Client: My target is an AraC-type DNA-binding protein from Eubacteriales, and the site is a mostly helical surface with both hydrophobic and polar side chains.

The target sequence is: MLLRFHENDIESILTKDSTGNSVTEILNYLNRHYQSVTLREAAKHFGYSTSHFSTLIKESTGRTFLQIIRDIKLNQACHALRETSLSNLAICELVGYESPEHFMRTFKKTYGMTPGEYRKKNRE

The starting design, a 64-residue minibinder, is: SPLAPLFWRMYMGYNNVLFGALIEEARRTAGYSAAEQRRRAEKIEREKERAFLAAFERARKALQ

Computed backbone of the complex, before any changes:
């Protein structure tokens, strides 16, 4: 592996560990399955205990598993708002939120505006 | 570690670029076999990941 600066942090981000996984591979997996993947499923997929997986993710990214999934879901919602005419309900279902009310609340808390306001600001 | 927040921000930027590239390739290869579509998608994933890691390395060196 190419990077040595802050060796422990860099090594966990850029190199495969003893199970053959890198943080980037783990994040790519979460990106593909973000709508429904659980902590337990992801940890099992890569051969970690859930405790070890949680720690690895937090140390490598500064975020918990749930924060990562939320970030990915909301980012995909922003993509859909900019690139499609899908309704807010359809986007909610697309990104794997079970509750439109929870989606709308979380989106507004994160971006300071509703999905409708976001679409208007970013398509015009 | 100061590298973790930087890594996450750059990873999310890479994720946006990757999704855009994969969507465009899917449009261009409509009607191709599933195997060929998968091969092309995998190539794009490798190329974008390589570019992301190179960009992250440059950003890390700039903090030295």
């Amino acid at each position: 592996m190419l990077l040595r600066f802050h060796e422990n942090d860099i090594e966990s981000i850029l190199t495969k560990d003893s199970t053959g996984n890198s943080v980037t591979e783990i994040l790519n997996y979460l990106n593909r399955h973000y709508q429904s993947v659980t902590l337990r499923e992801a940890a099992k997929h890569f051969g970690y205990s859930t405790s070890h997986f949680s720690t690895l993710i937090k140390e490598s990214t500064g975020r918990t598993f749930l924060q990562i999934i939320r970030d990915i879901k909301l980012n995909q919602a922003c993509h859909a708002l900019r690139e499609t005419s899908l309704s807010n309900l359809a986007i909610c279902e697309l990104v794997g939120y079970e509750s439109p009310e929870h989606f709308m609340r979380t989106f507004k808390k994160t971006y300071g505006m509703t999905p409708g306001e976001y679409r208007k600001k970013n398509r015009e | 570690s100061p590298l973790a927040p930087l890594f996450w921000r750059m990873y999310m930027g890479y994720n946006n670029v990757l999704f855009g590239a994969l969507i465009e390739e899917a449009r261009r290869t409509a009607g191709y076999s599933a195997a060929e579509q998968r091969r092309r998608a995998e190539k794009i994933e490798r190329e974008k990941e390589r570019a992301f890691l190179a960009a992250f390395e440059r950003a890390r060196k700039a903090l030295q």

Consultant: Every structure and binding outcome here is a computed prediction, not a measurement. Each step mutates the template, meaning the best binder so far, and is compared with it.

Client: Is the Tyr14Leu variant a stronger binder?

Consultant: No, it is predicted to be far weaker. Tyr14, on the binder's first helix, only grazes target Asn28, yet the leucine variant cannot be placed reliably on the target. So slight a contact doesn't explain the loss.

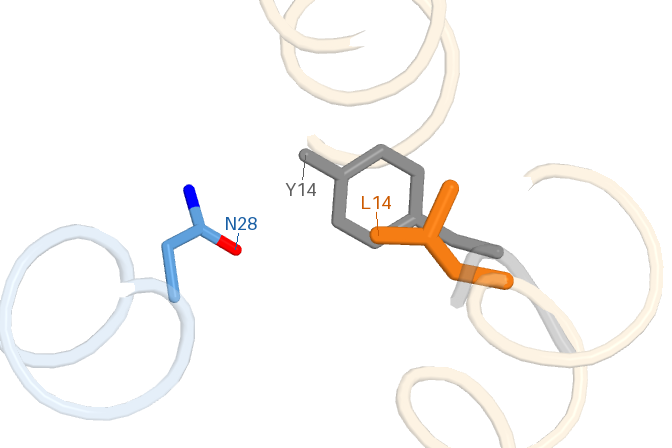
Tyr14Leu beside target Asn28, with the old side chain in gray, the new one in orange and the target in blue. Throughout, dashed lines are the polar contacts of just the one model drawn; only those that persist from model to model count as bonds in the text.

Client: Would Trp8Gln/Glu49Thr bind any differently from the template?

Consultant: Yes, far more weakly in the prediction, with no dependable binding mode. Binder Trp8 lies against target Leu27, Thr61, Arg63, Ile68 and Asp71, hydrogen-bonding to the last, while Glu49 on the second helix meets target Thr24. Losing the broad indole ring is a likely cause, but the mutations aren't separated.

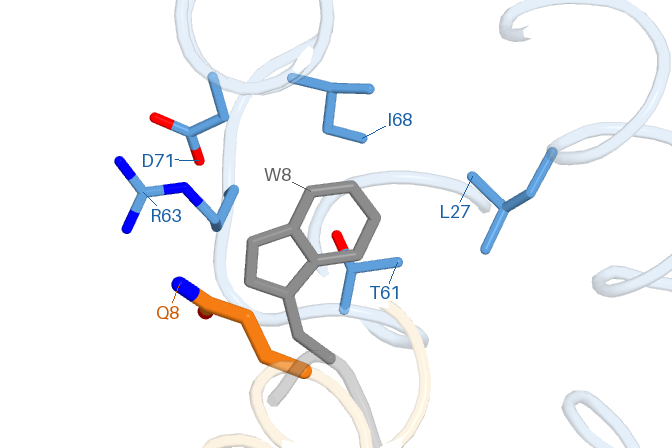
Trp8Gln laid onto the template's pose, among target Leu27, Thr61, Arg63, Ile68 and Asp71.

Client: Could you say whether Ala4Pro/Glu57Asp is favorable for binding?

Consultant: It is predicted to be neutral, so the template stays. Binder Ala4 touches target Thr61, whereas proline has no lasting contact, nor does either residue at binder position 57. The binder shifts, gaining contacts with target Glu59 and Gly62 but losing others, which may balance out.

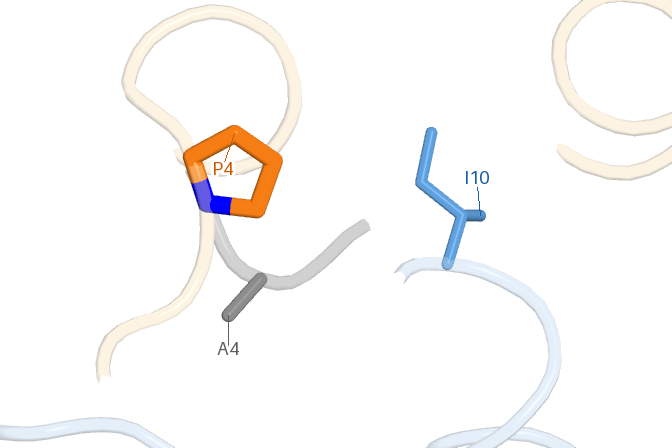
Ala4Pro with target Ile10, the old binder laid onto the new pose.

Client: Is the Phe7Tyr/Met12Glu variant a stronger binder?

Consultant: No, it is modelled as far weaker, without a trustworthy placement. Binder Phe7 nestles among target Ile13, Val23, Leu27 and Thr61, and binder Met12 rests on target Asp71, Ile72 and Asn75. A hydroxyl in a greasy pocket or a negative charge beside aspartate could each be responsible.

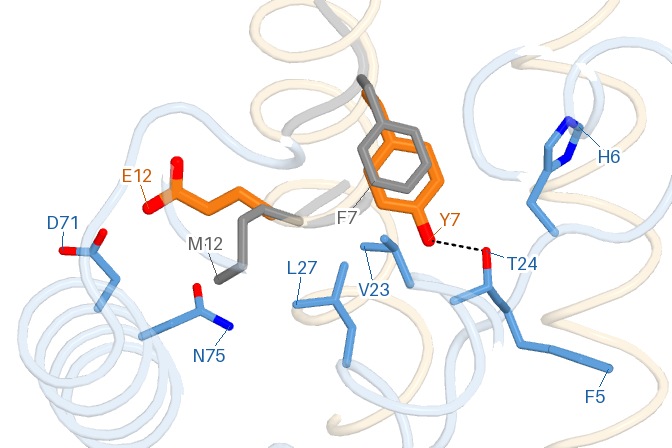
Phe7Tyr/Met12Glu near target Val23, Leu27, Asp71 and Asn75.

Client: Would Asn15Gln/Ile23Glu change how the binder holds the target?

Consultant: Yes, predicted binding is far stronger, and this becomes the template. Binder Asn15 hydrogen-bonds to target Asn31; the longer glutamine bonds to both Asn28 and Asn31. Binder Ile23 has no steady partner, whereas glutamate hydrogen-bonds to target His79, despite the like charge of target Glu83 nearby. Either mutation or both may supply the gain.

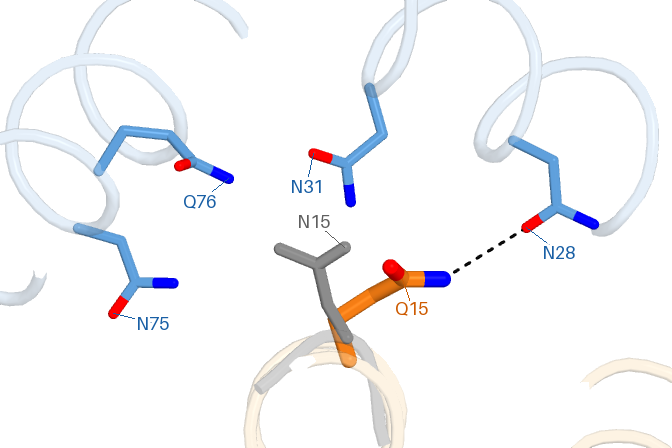
Asn15Gln with target Asn28, Asn31, Asn75 and Gln76.

Client: Is Phe7Gln/Phe19Ser a favorable change?

Consultant: No, it is computed to be highly unfavorable. Glutamine at binder position 7 keeps only target Ile13 from the ring's pocket, while binder position 19 has marginal contact before and after. That suggests lost hydrophobic packing at position 7 is the main cost.

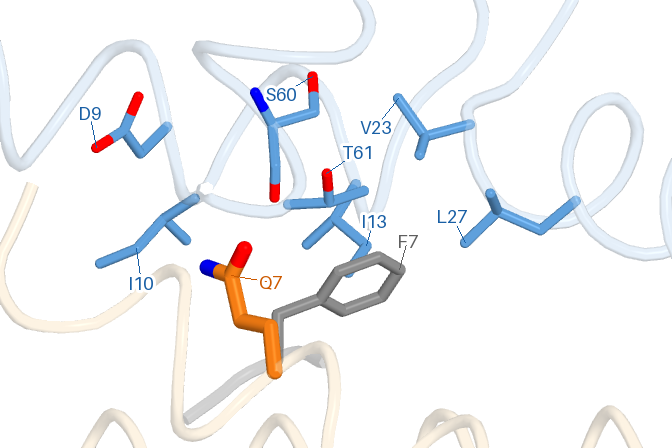
Phe7Gln among target Ile13, Val23, Leu27 and Thr61.

Client: Is the Ala4Gln/Trp8Phe variant a stronger binder?

Consultant: No, it is expected to be far weaker. Binder Phe8 retains much of tryptophan's packing but loses target Thr61 and has no ring NH to donate to Asp71. Binder Gln4 hydrogen-bonds to the backbone of target Glu59, and binder Phe7 also loses Thr61. Either mutation could be costly.

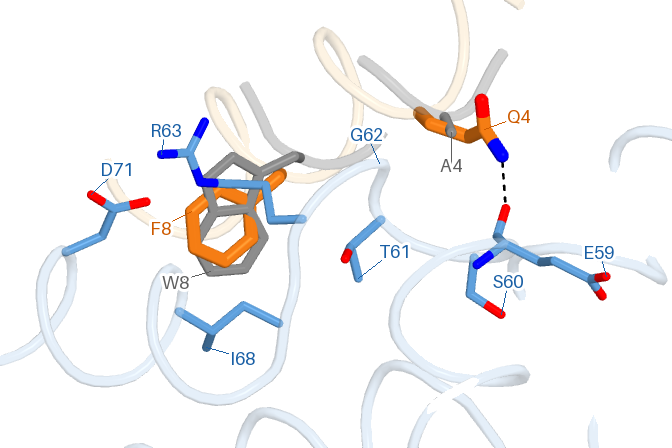
Ala4Gln/Trp8Phe with target Glu59, Thr61, Arg63, Ile68 and Asp71.

Client: Would Glu49Val bind any differently from the template?

Consultant: Yes, it is predicted to bind more weakly. Binder Glu49 leans on target Thr24 and, in this template, hydrogen-bonds to Asn28; the short, nonpolar valine hardly reaches either. Binder Tyr11, Tyr14 and Glu45 pick up hydrogen bonds, apparently without compensating.

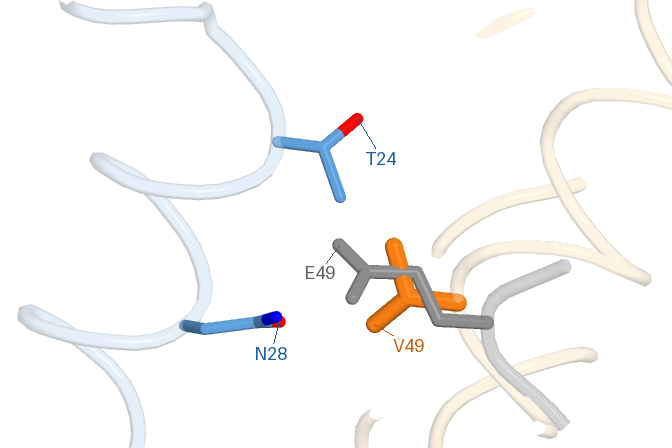
Glu49Val beside target Thr24 and Asn28.

Client: Could you say whether Phe19Met is favorable?

Consultant: Yes, it is predicted to be favorable, and it joins the template. Binder Phe19 only brushes target Gln76, whereas methionine settles against target His79. A flexible chain probably fits this surface better than a rigid ring.

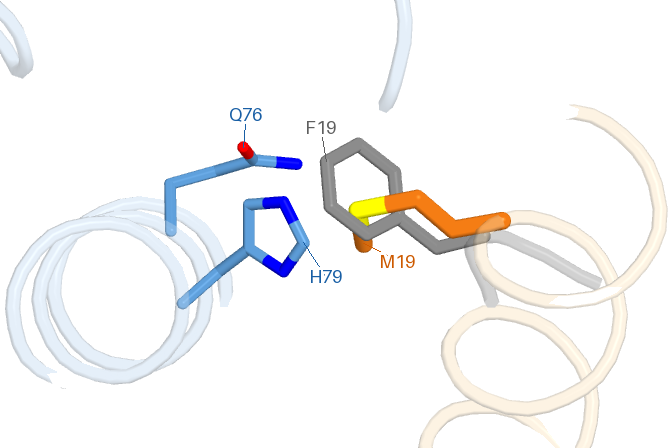
Phe19Met beside target Gln76 and His79.

Client: Is the Tyr14Gln/Arg60Leu variant a stronger binder?

Consultant: No, its modelled binding is weaker. Binder Leu60 keeps arginine's contact with target Ile10 and adds Phe5. However, binder Gln14 loses the light touch on target Asn28, binder Trp8 loses target Ile72, and binder Gln15 loses its hydrogen bond to target Asn31. Given Tyr14Leu, I suspect the missing tyrosine.

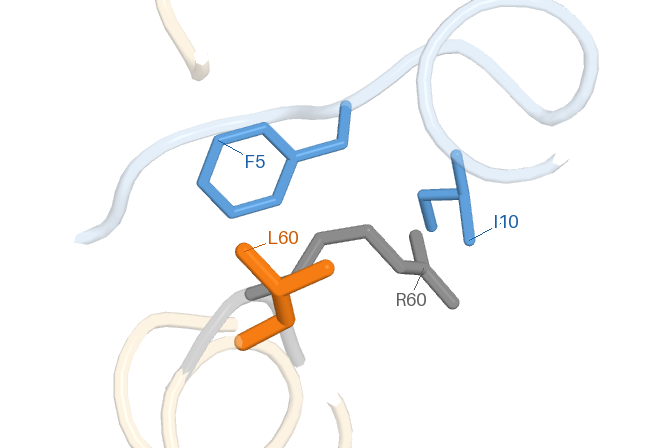
Arg60Leu beside target Phe5 and Ile10.

Client: Would Leu3Met/Arg60Met bind any differently?

Consultant: No, essentially no differently in the prediction, so neither is kept. Binder position 3 trades a faint contact with target Ile10 for one with Asp9. Binder Met60 covers Ile10 as arginine does, so little changes.

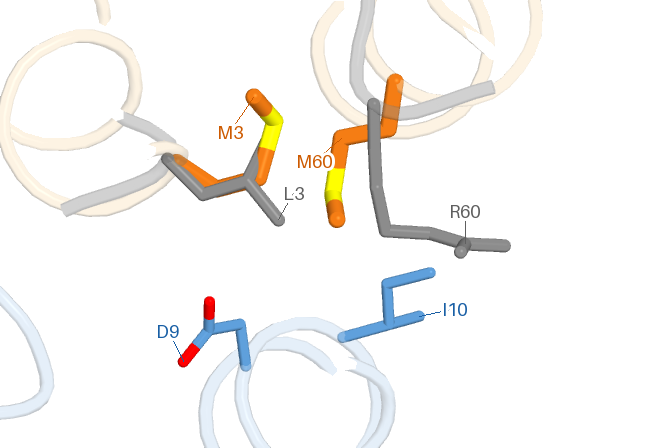
Leu3Met/Arg60Met near target Asp9 and Ile10.

Client: Is Tyr11Leu/Phe56Met favorable for binding?

Consultant: No, it is predicted to be very unfavorable, and no convincing complex emerges. Binder Tyr11 sits against target Leu27 and hydrogen-bonds to the backbone of Leu27 and Asn28, plus the Asn28 side chain. A leucine side chain cannot make those bonds. Binder Phe56 covers target Ile13 and Leu14, so its replacement may also matter.

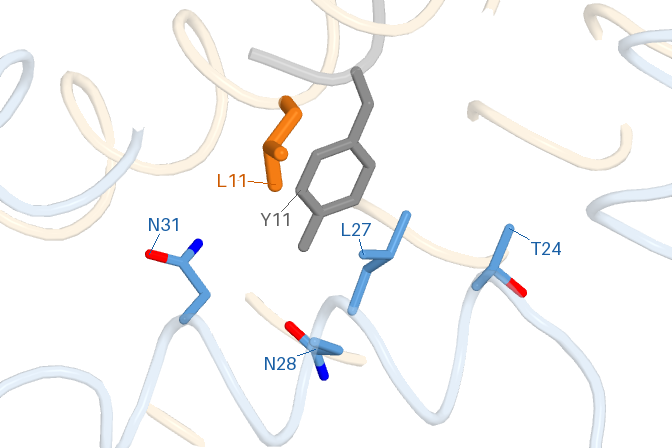
Tyr11Leu with target Thr24, Leu27, Asn28 and Asn31.

Client: Is the Met12Leu/Asn16Tyr variant a stronger binder?

Consultant: No, it is expected to bind about as well, and the template stands. Binder Leu12 preserves methionine's contacts with target Ile72 and Asn75. Binder Tyr16 trades asparagine's hydrogen bond to Asn75 for bonds to target Arg82 and Tyr118, but binder Glu23 loses its bond to target His79. A wider footprint need not be a better one.

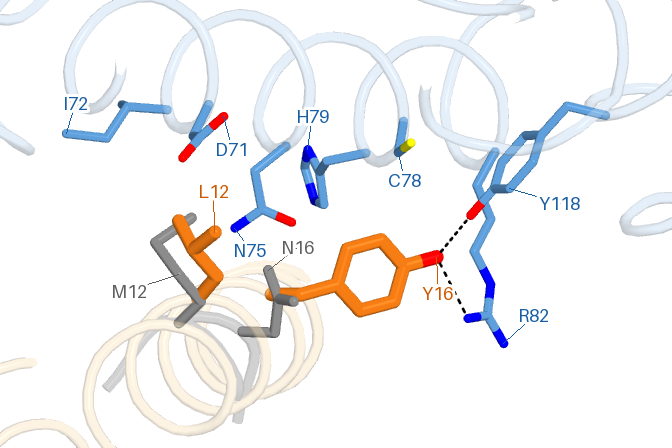
Met12Leu/Asn16Tyr with target Ile72, Asn75, His79, Arg82 and Tyr118.

Client: Would Ala4Gly/Gln15Arg bind any differently from the template?

Consultant: Yes, more strongly as modelled, and both are carried forward. Where binder Ala4 presses on target Thr61, glycine merely skims target Glu59 through Gly62. Binder Arg15 keeps the hydrogen bond to target Asn28 and still lies against Asn31, which now bonds to binder Tyr11 instead. Neither mutation can be credited alone.

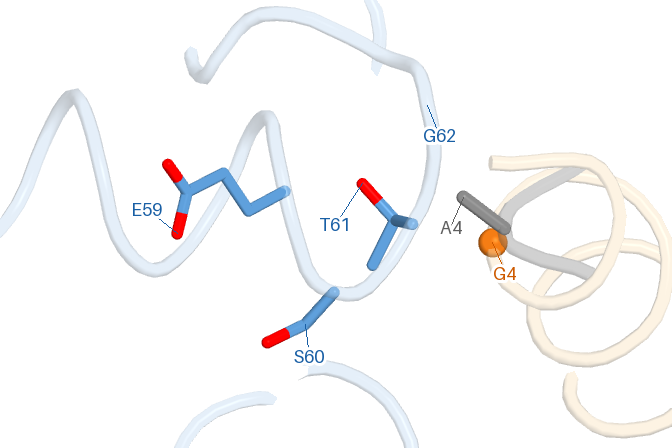
Ala4Gly beside target Glu59, Ser60, Thr61 and Gly62.

Client: Could you say whether Arg60Met alone is favorable?

Consultant: It is computed to be neither favorable nor harmful, so arginine stays. Both side chains contact target Ile10, and methionine adds target Phe5 without evident benefit. The positive charge seems dispensable here.

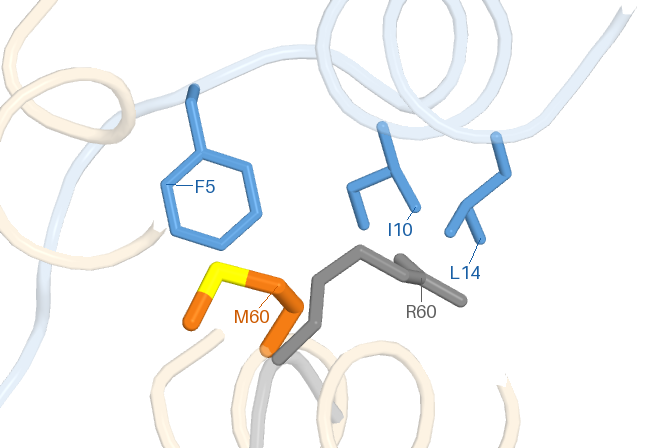
Arg60Met with target Phe5, Ile10 and Leu14.

Client: Is the Gly4Asn variant a stronger binder?

Consultant: No, it is predicted to be far weaker. Asparagine hydrogen-bonds to the backbone of target Glu59, but binder Phe7 loses target Thr61, binder Trp8 loses target Ile72, and binder Glu49 loses its bond to target Asn28. The Gln4 variant shows the same Phe7 loss, suggesting that an amide here nudges the helix out of its seat.

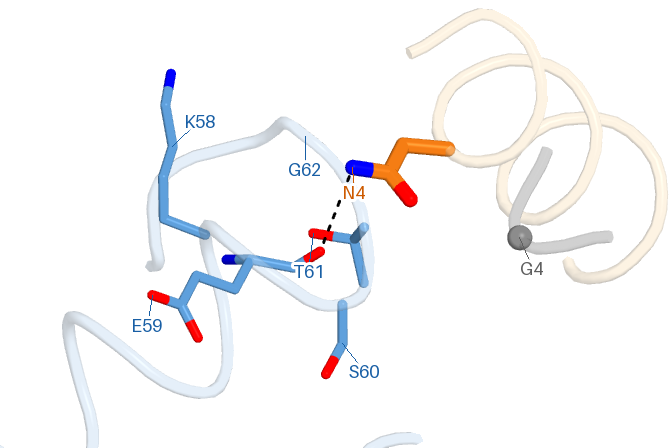
Gly4Asn beside target Lys58 through Gly62.

Client: Would Ser1His/Tyr11Met bind any differently?

Consultant: Yes, far more weakly by prediction, with the binder's placement uncertain. Binder Ser1, at the chain's tip, scarcely meets target Phe5 and Asp9, whereas binder Tyr11 hydrogen-bonds to target Leu27, Asn28 and Asn31. Methionine lacks both ring and hydroxyl, making it the likelier cause.

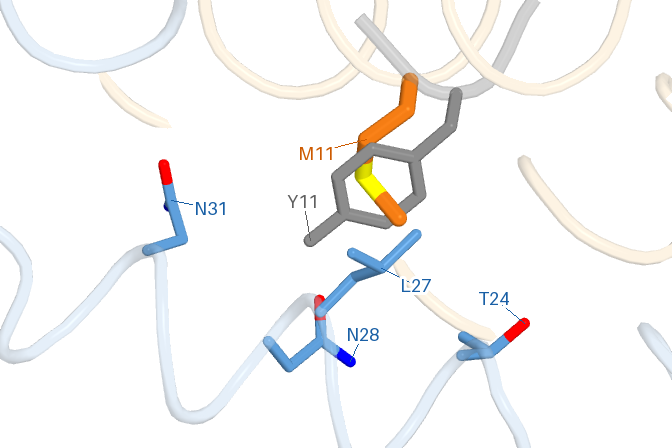
Tyr11Met with target Thr24, Leu27, Asn28 and Asn31.

Client: Which design ranks highest overall?

Consultant: The one carrying Ala4Gly/Asn15Arg/Phe19Met/Ile23Glu relative to the start. It is predicted to bind far better than the starting design, with a confidently modelled interface.

Its sequence is: SPLGPLFWRMYMGYRNVLMGALEEEARRTAGYSAAEQRRRAEKIEREKERAFLAAFERARKALQ

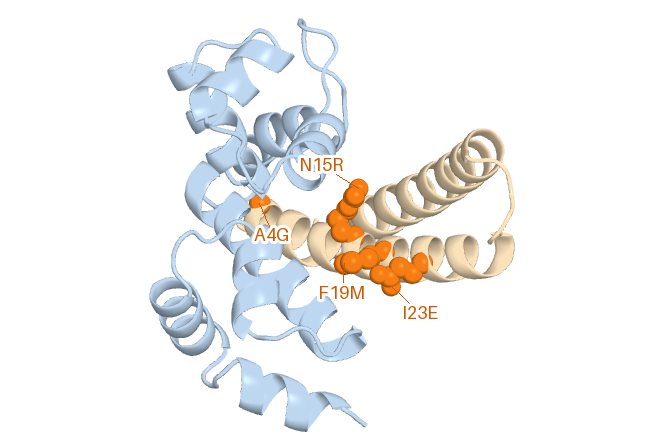
The whole complex, with the target pale blue, the binder pale orange and side chains that differ from the start as orange spheres.

Client: What does this target want from a binder?

Consultant: The predictions favor an aromatic core on the binder's first helix: Phe7 in the hydrophobic pocket around target Val23 and Leu27, Trp8 bonding to target Asp71, and Tyr11 bonding around target Asn28. Binder Phe56 covers target Ile13 and Leu14, and a nonpolar chain at binder position 12 meets target Ile72. These positions change only in paired mutations, so their individual weights are inferred.

Around that core, they favor a long hydrogen-bond donor at binder position 15, Met19 and Glu23 facing target His79, Glu49 reaching target Asn28, and a compact residue at binder position 4. Binder Tyr14 is worth keeping despite its sparse contact, while position 60 accepts arginine or methionine. They disfavor amides at binder position 4, polar replacements for Phe7, smaller residues for Trp8, and aliphatic side chains in place of Tyr11, Tyr14 or Glu49.